Swapping residues in a minibinder against an NTF2 family protein

The target, a nuclear transport factor 2 family protein from an unclassified Novosphingobium: MIGAKRDSVCGRRYSGGNTKGERLMPVTTEDYVAIADHLARYCWHVDEGNEEGWIALWAEDAVFAGVTPEPVQGREALRQIVRMGQASGPGKTRHVAANLMCDYQGGRDRVHASYYNYVTNWADGAKMTVMAMSKAQLVRSGEGWLIQRQDSAMLVA

The starting binder, 64 residues long: GKELSKNDVWLEAFGELMGPGNFSGPAFRAARRAYEEFKNDEEMTADEFKDLFEREVEKALAAQ

The site on the target includes a loop from V67 to V72, a helical face around Q80, M84 and A87, and strand residues such as T129, M154 and V156. The binder meets it with two helices and the loop between them. All structures and outcomes here are predicted by a model, and none is measured. Each trial swaps binder residues in the incumbent, the best design so far.

Binder N22, in the loop, has no steady contact with the target. How does binding shift, if at all, with N22→P?

Prediction: It shifts upward, and this variant becomes the incumbent. The proline only grazes target K127, but binder D8 and L11 gain contacts with target Q80 and I81, and binder G15 makes a backbone hydrogen bond to target S88. Proline may stiffen the loop in a shape that seats the first helix better.

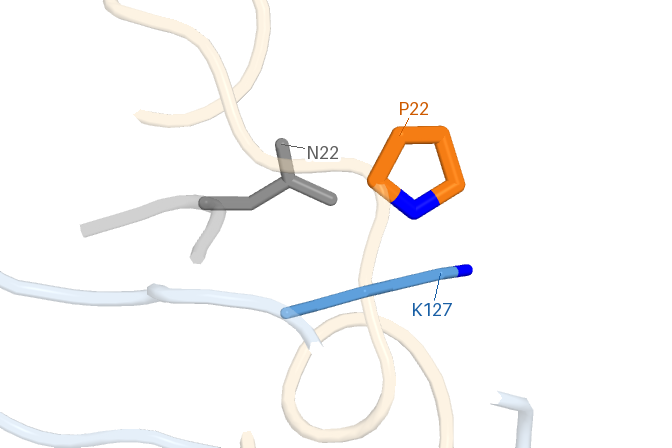
N22→P near target K127, with the old binder laid onto the new pose, the old side chain gray, the new one orange and target residues blue. The close-ups each come from a single predicted structure, whose polar contacts are dashed; the text counts only contacts that most of the models share.

Binder N7 hydrogen-bonds to the backbone of target E70, L11 rests against target T68, Q80, I81 and M84, and F28 against target M154 and A157. Does N7→K/L11→V/F28→V improve binding, or is it a liability?

Prediction: It's a serious liability, and the model finds no reliable way to dock the binder. Shrinking two nonpolar side chains while replacing a hydrogen-bonding one could loosen both helices, but no single swap can be blamed.

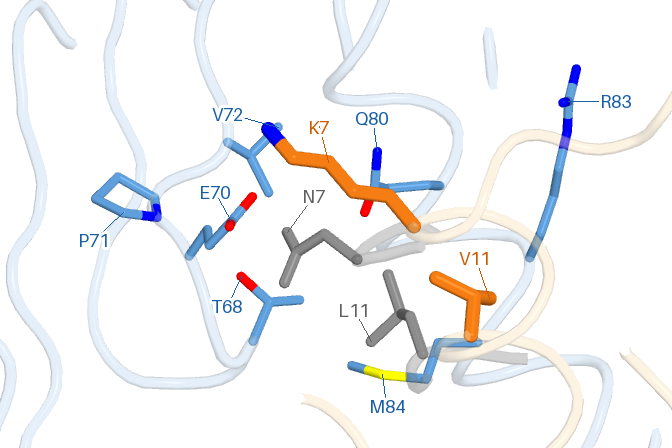
L11→V and N7→K, with target residues including T68, E70, Q80 and M84.

Binder Y35, in the second helix, lies against target P69 and E70 and hydrogen-bonds to E70. True or false: relative to the incumbent, Y35→H would favor binding.

Prediction: False; it would strongly disfavor binding. Histidine keeps P69 but loses E70, probably because it lacks the reach of tyrosine's hydroxyl. A new hydrogen bond from binder R32 to the backbone of target G66 does not compensate.

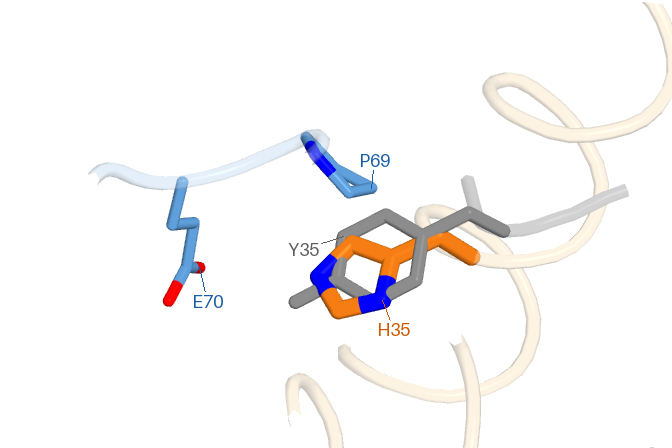
Y35→H beside target P69 and E70.

Binder S24, in the loop, just brushes target V156. Which way, if either, does S24→N move binding?

Prediction: Sharply downward. Asparagine brushes V156 much as serine does, so the contacts don't explain the drop. Serine may help shape the turn into the second helix.

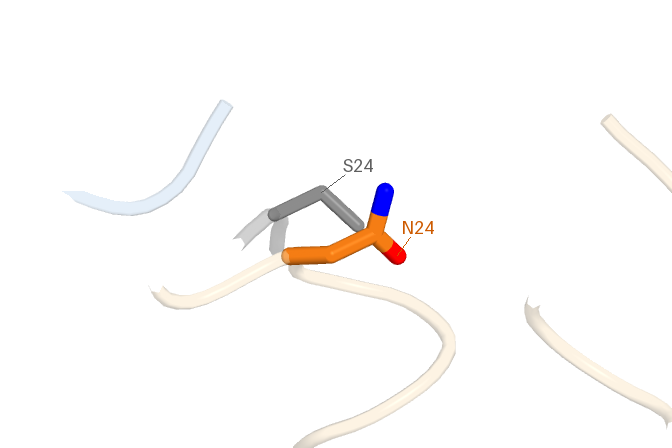
S24→N, with no target residue close enough to be drawn.

Binder Y35 still holds target P69 and E70. Is Y35→R a help to binding or a liability?

Prediction: It's a liability. Despite its positive charge, arginine does not pair with E70. It keeps P69 and hydrogen-bonds to the backbone of target G66 and V67, while the binder shifts and gives up its D8 and G15 contacts. Both replacements for Y35 lose E70, which suggests that this contact matters.

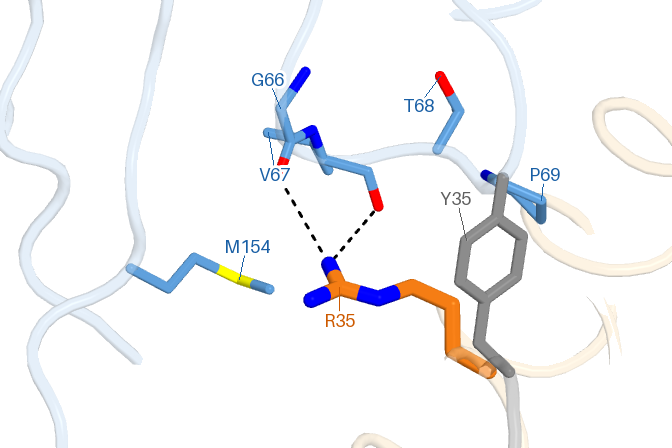
Y35→R near target G66, V67 and P69, with the old binder laid onto the new pose.

Binder F28, in the second helix, sits against target M154 and A157. True or false: F28→L would favor binding.

Prediction: False; binding would be about the same, and the incumbent stays. Leucine contacts target M154 and V156, and the binder's loop gains backbone hydrogen bonds to target T129 while contacts elsewhere lapse. This patch seems to accept a sizable nonpolar side chain without needing a ring.

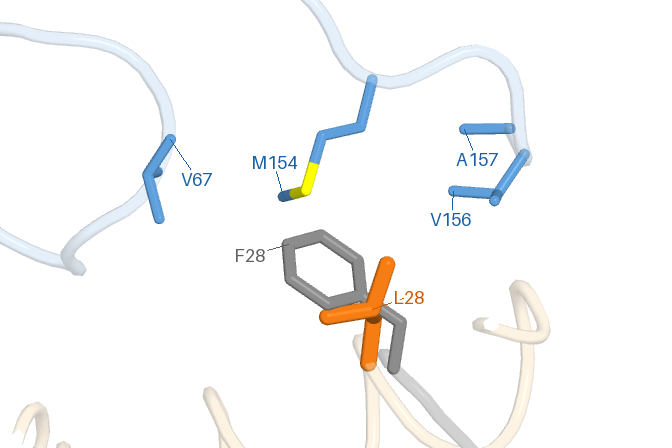
F28→L with target V67, M154, V156 and A157.

Binder F14 touches target M84, F28 touches target M154 and A157, and R32 hydrogen-bonds to the backbone of target T68. What happens to binding with F14→Y/F28→M/R32→F?

Prediction: It rises, and all three swaps enter the incumbent. In a shifted pose, binder Y14 covers target M84 and A87, M28 meets target M154 and V156, and F32 lies against target T68, P69 and M154. The first-helix contacts that came with P22 disappear, though binder W10 now reaches target M84 and P22 reaches target D124. Broader nonpolar packing is a plausible cause, but the credit belongs to the set.

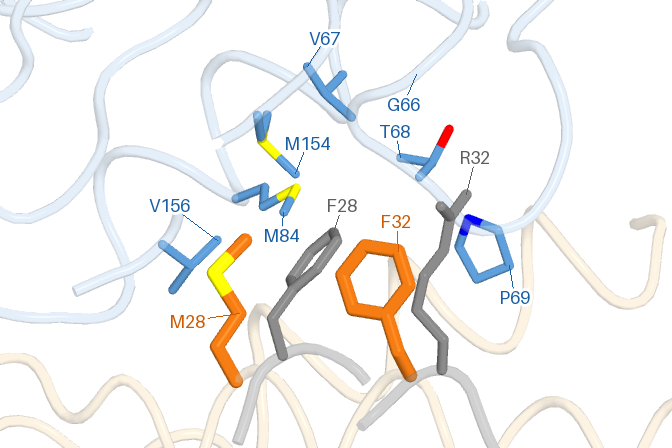
R32→F and F28→M, with target residues including T68, P69, M154 and V156.

Binder F23, in the loop, rests on target N121, T129 and V156. Does F23→I strengthen binding or undermine it?

Prediction: It undermines it badly, leaving no dependable pose. Isoleucine is also nonpolar, but its shorter, branched shape probably cannot cover these strand residues as a broad, flat ring does.

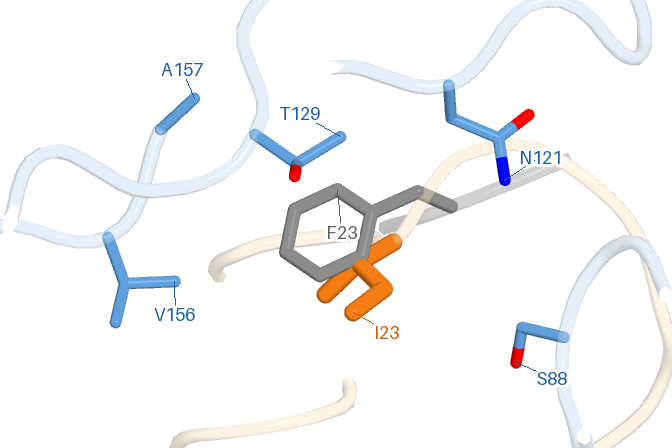
F23→I near target N121, T129 and V156, with the variant laid onto the earlier design's pose.

Binder G15, in the first helix, makes only glancing contact with target A87. True or false: G15→I would favor binding.

Prediction: True, and the swap is carried forward. Isoleucine nestles against Q80, R83 and M84 on the target's helix, while binder F32 gains target V67 and F23 loses target V156. The new side chain likely fills space that glycine leaves empty, and replacing glycine may also steady the binder's helix.

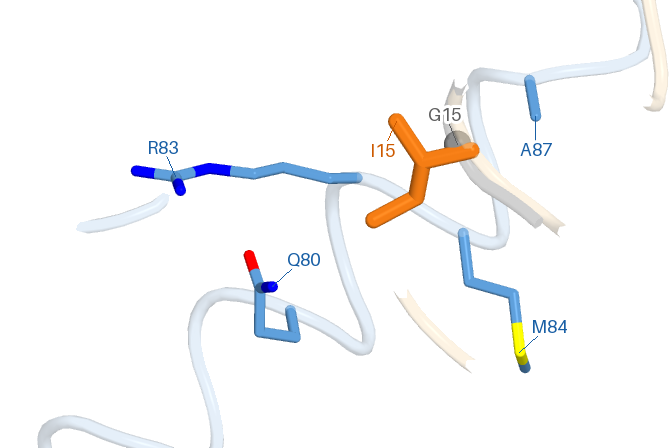
G15→I with target Q80, R83, M84 and A87.

Binder A31, in the second helix, makes no lasting contact with the target. Does binding shift with A31→G?

Prediction: It shifts downward. Glycine makes no steady contact either, and although binder F23 regains target V156, P22 loses target D124 and F32 loses target V67. Glycine's flexibility may unsettle the helix that presents F32.

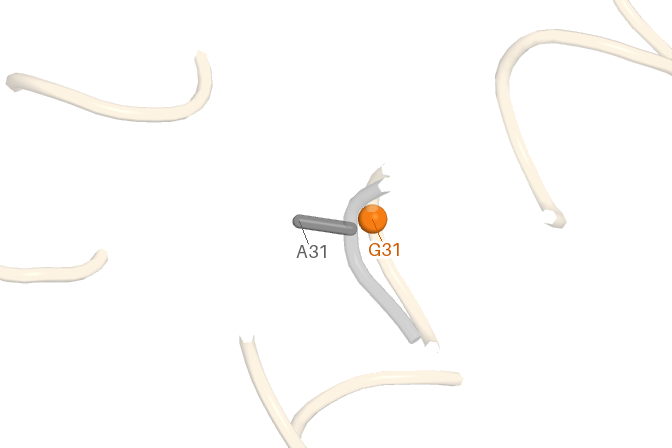
A31→G, with no target residue near enough to be drawn.

Binder Q64, the last residue, has no steady partner on the target. Is Q64→E an improvement or a liability for binding?

Prediction: Neither; it's about neutral, and Q64 stays. Glutamate finds no partner either, so the added charge presumably lies too far from the interface to matter.

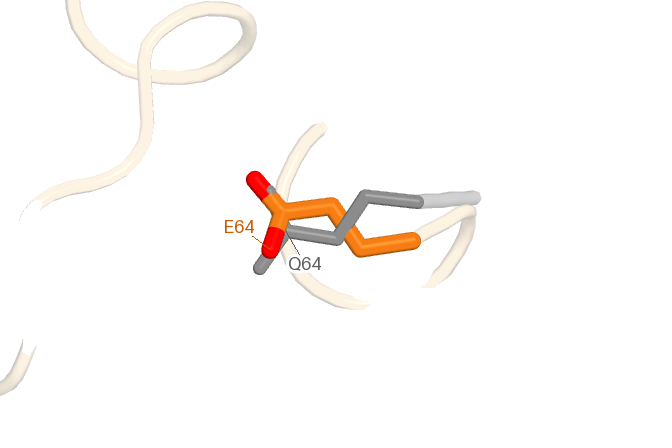
Q64→E, with no target residue in drawing range.

Binder G19, in the loop, grazes target A87, S24 now has no steady contact, and G25, at the start of the second helix, grazes target V156 and A157. True or false: G19→K/S24→T/G25→A would favor binding.

Prediction: False; binding would be far weaker. Binder K19 and T24 only brush the target. A25 settles against target V156, but binder P22, F23 and M28 lose target D124, N121 and M154, respectively. The loop may depend on its small residues for its shape, though the swaps' effects cannot be separated.

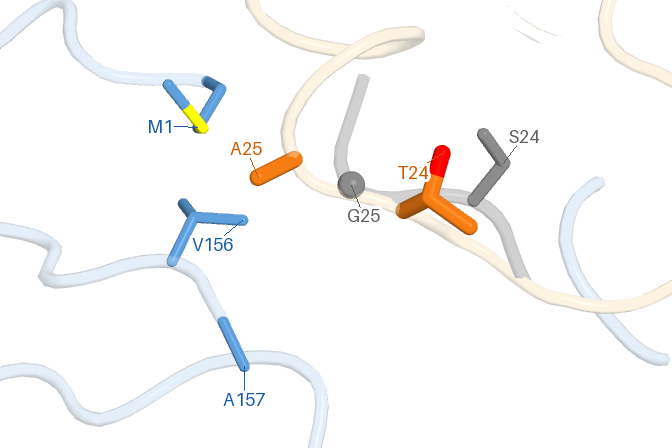
G25→A and S24→T with target M1, V156 and A157.

Binder P20, in the loop, lightly touches target A87. How does binding respond to P20→L?

Prediction: It falls. Leucine finds no steady contact, binder F23 moves from target N121 toward V130 and V156, and binder R29 loses its hydrogen bond to the backbone of target A157. The proline probably serves by holding the loop's shape.

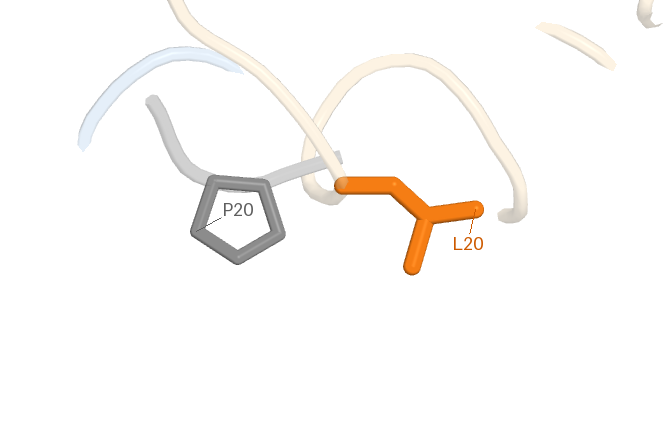
P20→L, with the old binder laid onto the new pose and no target residue close enough to be drawn.

Binder F23 now lies on target N121 and T129. Does F23→H help binding, or hurt it?

Prediction: It hurts. Histidine leaves the strands for target A87 and S88. The loop picks up other contacts, but binder M28 loses target M154, and R29 loses its hydrogen bonds to the backbone of target V156 and A157. Taken with the isoleucine result, this suggests the position needs a ring that is both large and nonpolar.

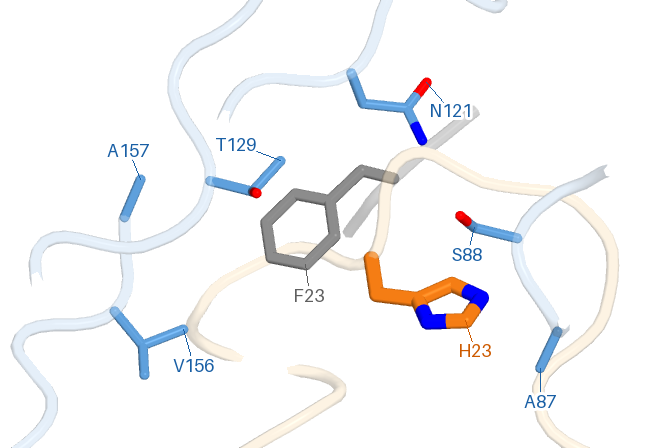
F23→H with target residues including A87, S88, N121 and T129.

Binder I15 sits against target Q80, R83 and M84. True or false: I15→D would favor binding.

Prediction: False; it would disfavor binding by a wide margin. Aspartate only skims target R83 and forms no salt bridge with it. A short, charged side chain is likely a poor match beside target M84, and aspartate also tends to weaken helices.

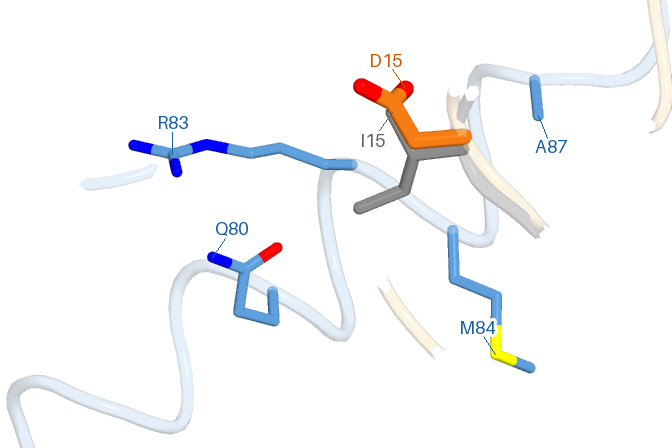
I15→D with target Q80, R83, M84 and A87.

Binder W10, in the first helix, spans target T68, P69 and M84. Where does W10→L take binding?

Prediction: Steeply down, and the model cannot place the binder with confidence. Tryptophan's broad rings bridge the target's loop and helix, a gap that leucine is probably too small to cover.

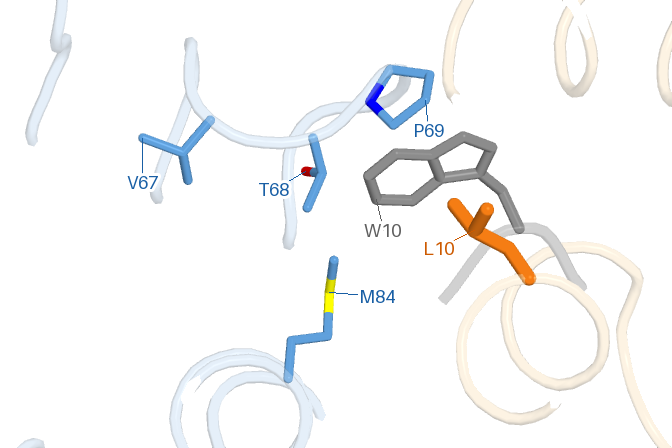
W10→L with target V67, T68, P69 and M84.

Binder I15 remains in contact with target Q80, R83 and M84. Does I15→V improve binding, or is it a liability?

Prediction: Neither; binding is about level, and I15 is kept. Valine holds only target R83, so isoleucine's full reach seems dispensable. A modest nonpolar side chain appears to be enough here.

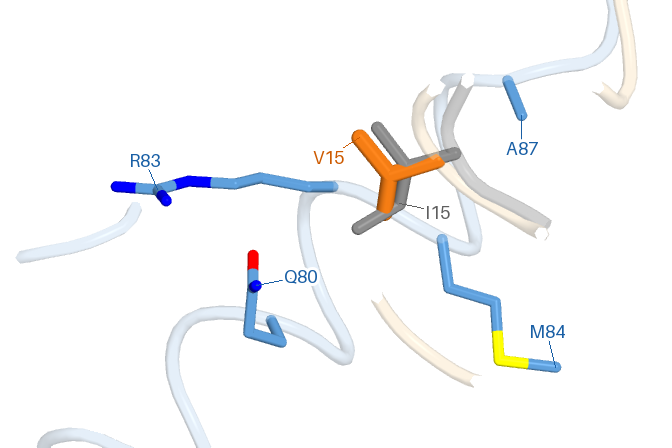
I15→V with target Q80, R83, M84 and A87.

The best design carries F14→Y/G15→I/N22→P/F28→M/R32→F. It is predicted to bind far better than the starting binder, with a confidently modelled interface.

Its sequence: GKELSKNDVWLEAYIELMGPGPFSGPAMRAAFRAYEEFKNDEEMTADEFKDLFEREVEKALAAQ

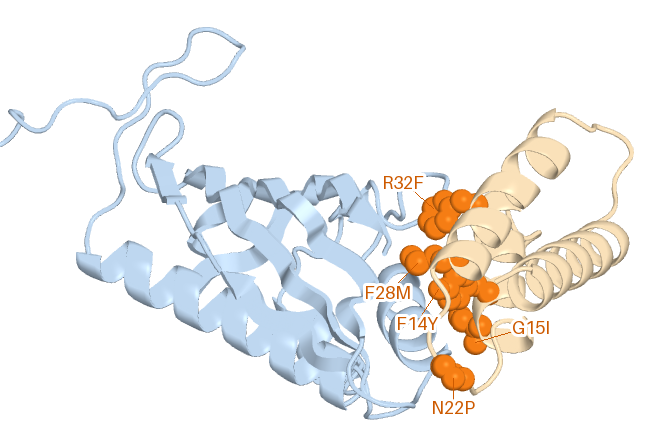
The whole final complex, with the target pale blue, the binder pale orange and the side chains that differ from the start as orange spheres.

The predictions favor a mostly nonpolar interface with polar contacts along its edge. On the binder's first helix, they favor tryptophan at 10 to span target T68, P69 and M84, and isoleucine or valine at 15 against the target's helix. In the binder's loop, they favor phenylalanine at 23 on target N121 and T129. On the second helix, they favor a sizable nonpolar residue at 28 against target M154, and tyrosine at 35 to reach target E70.

Binder L11, Y14 and F32 add packing, N7 and K39 also engage target E70, and R29 bonds to the backbone of target V156 and A157, though none of these is tested alone. Residues with little contact matter too: the predictions favor binder P20, P22, S24 and A31, probably for the shape they maintain. They argue against shrinking binder W10, replacing F23 with a branched or polar residue, giving up the reach of Y35, putting aspartate at 15 or glycine at 31, and enlarging the small residues in and beside the loop all at once.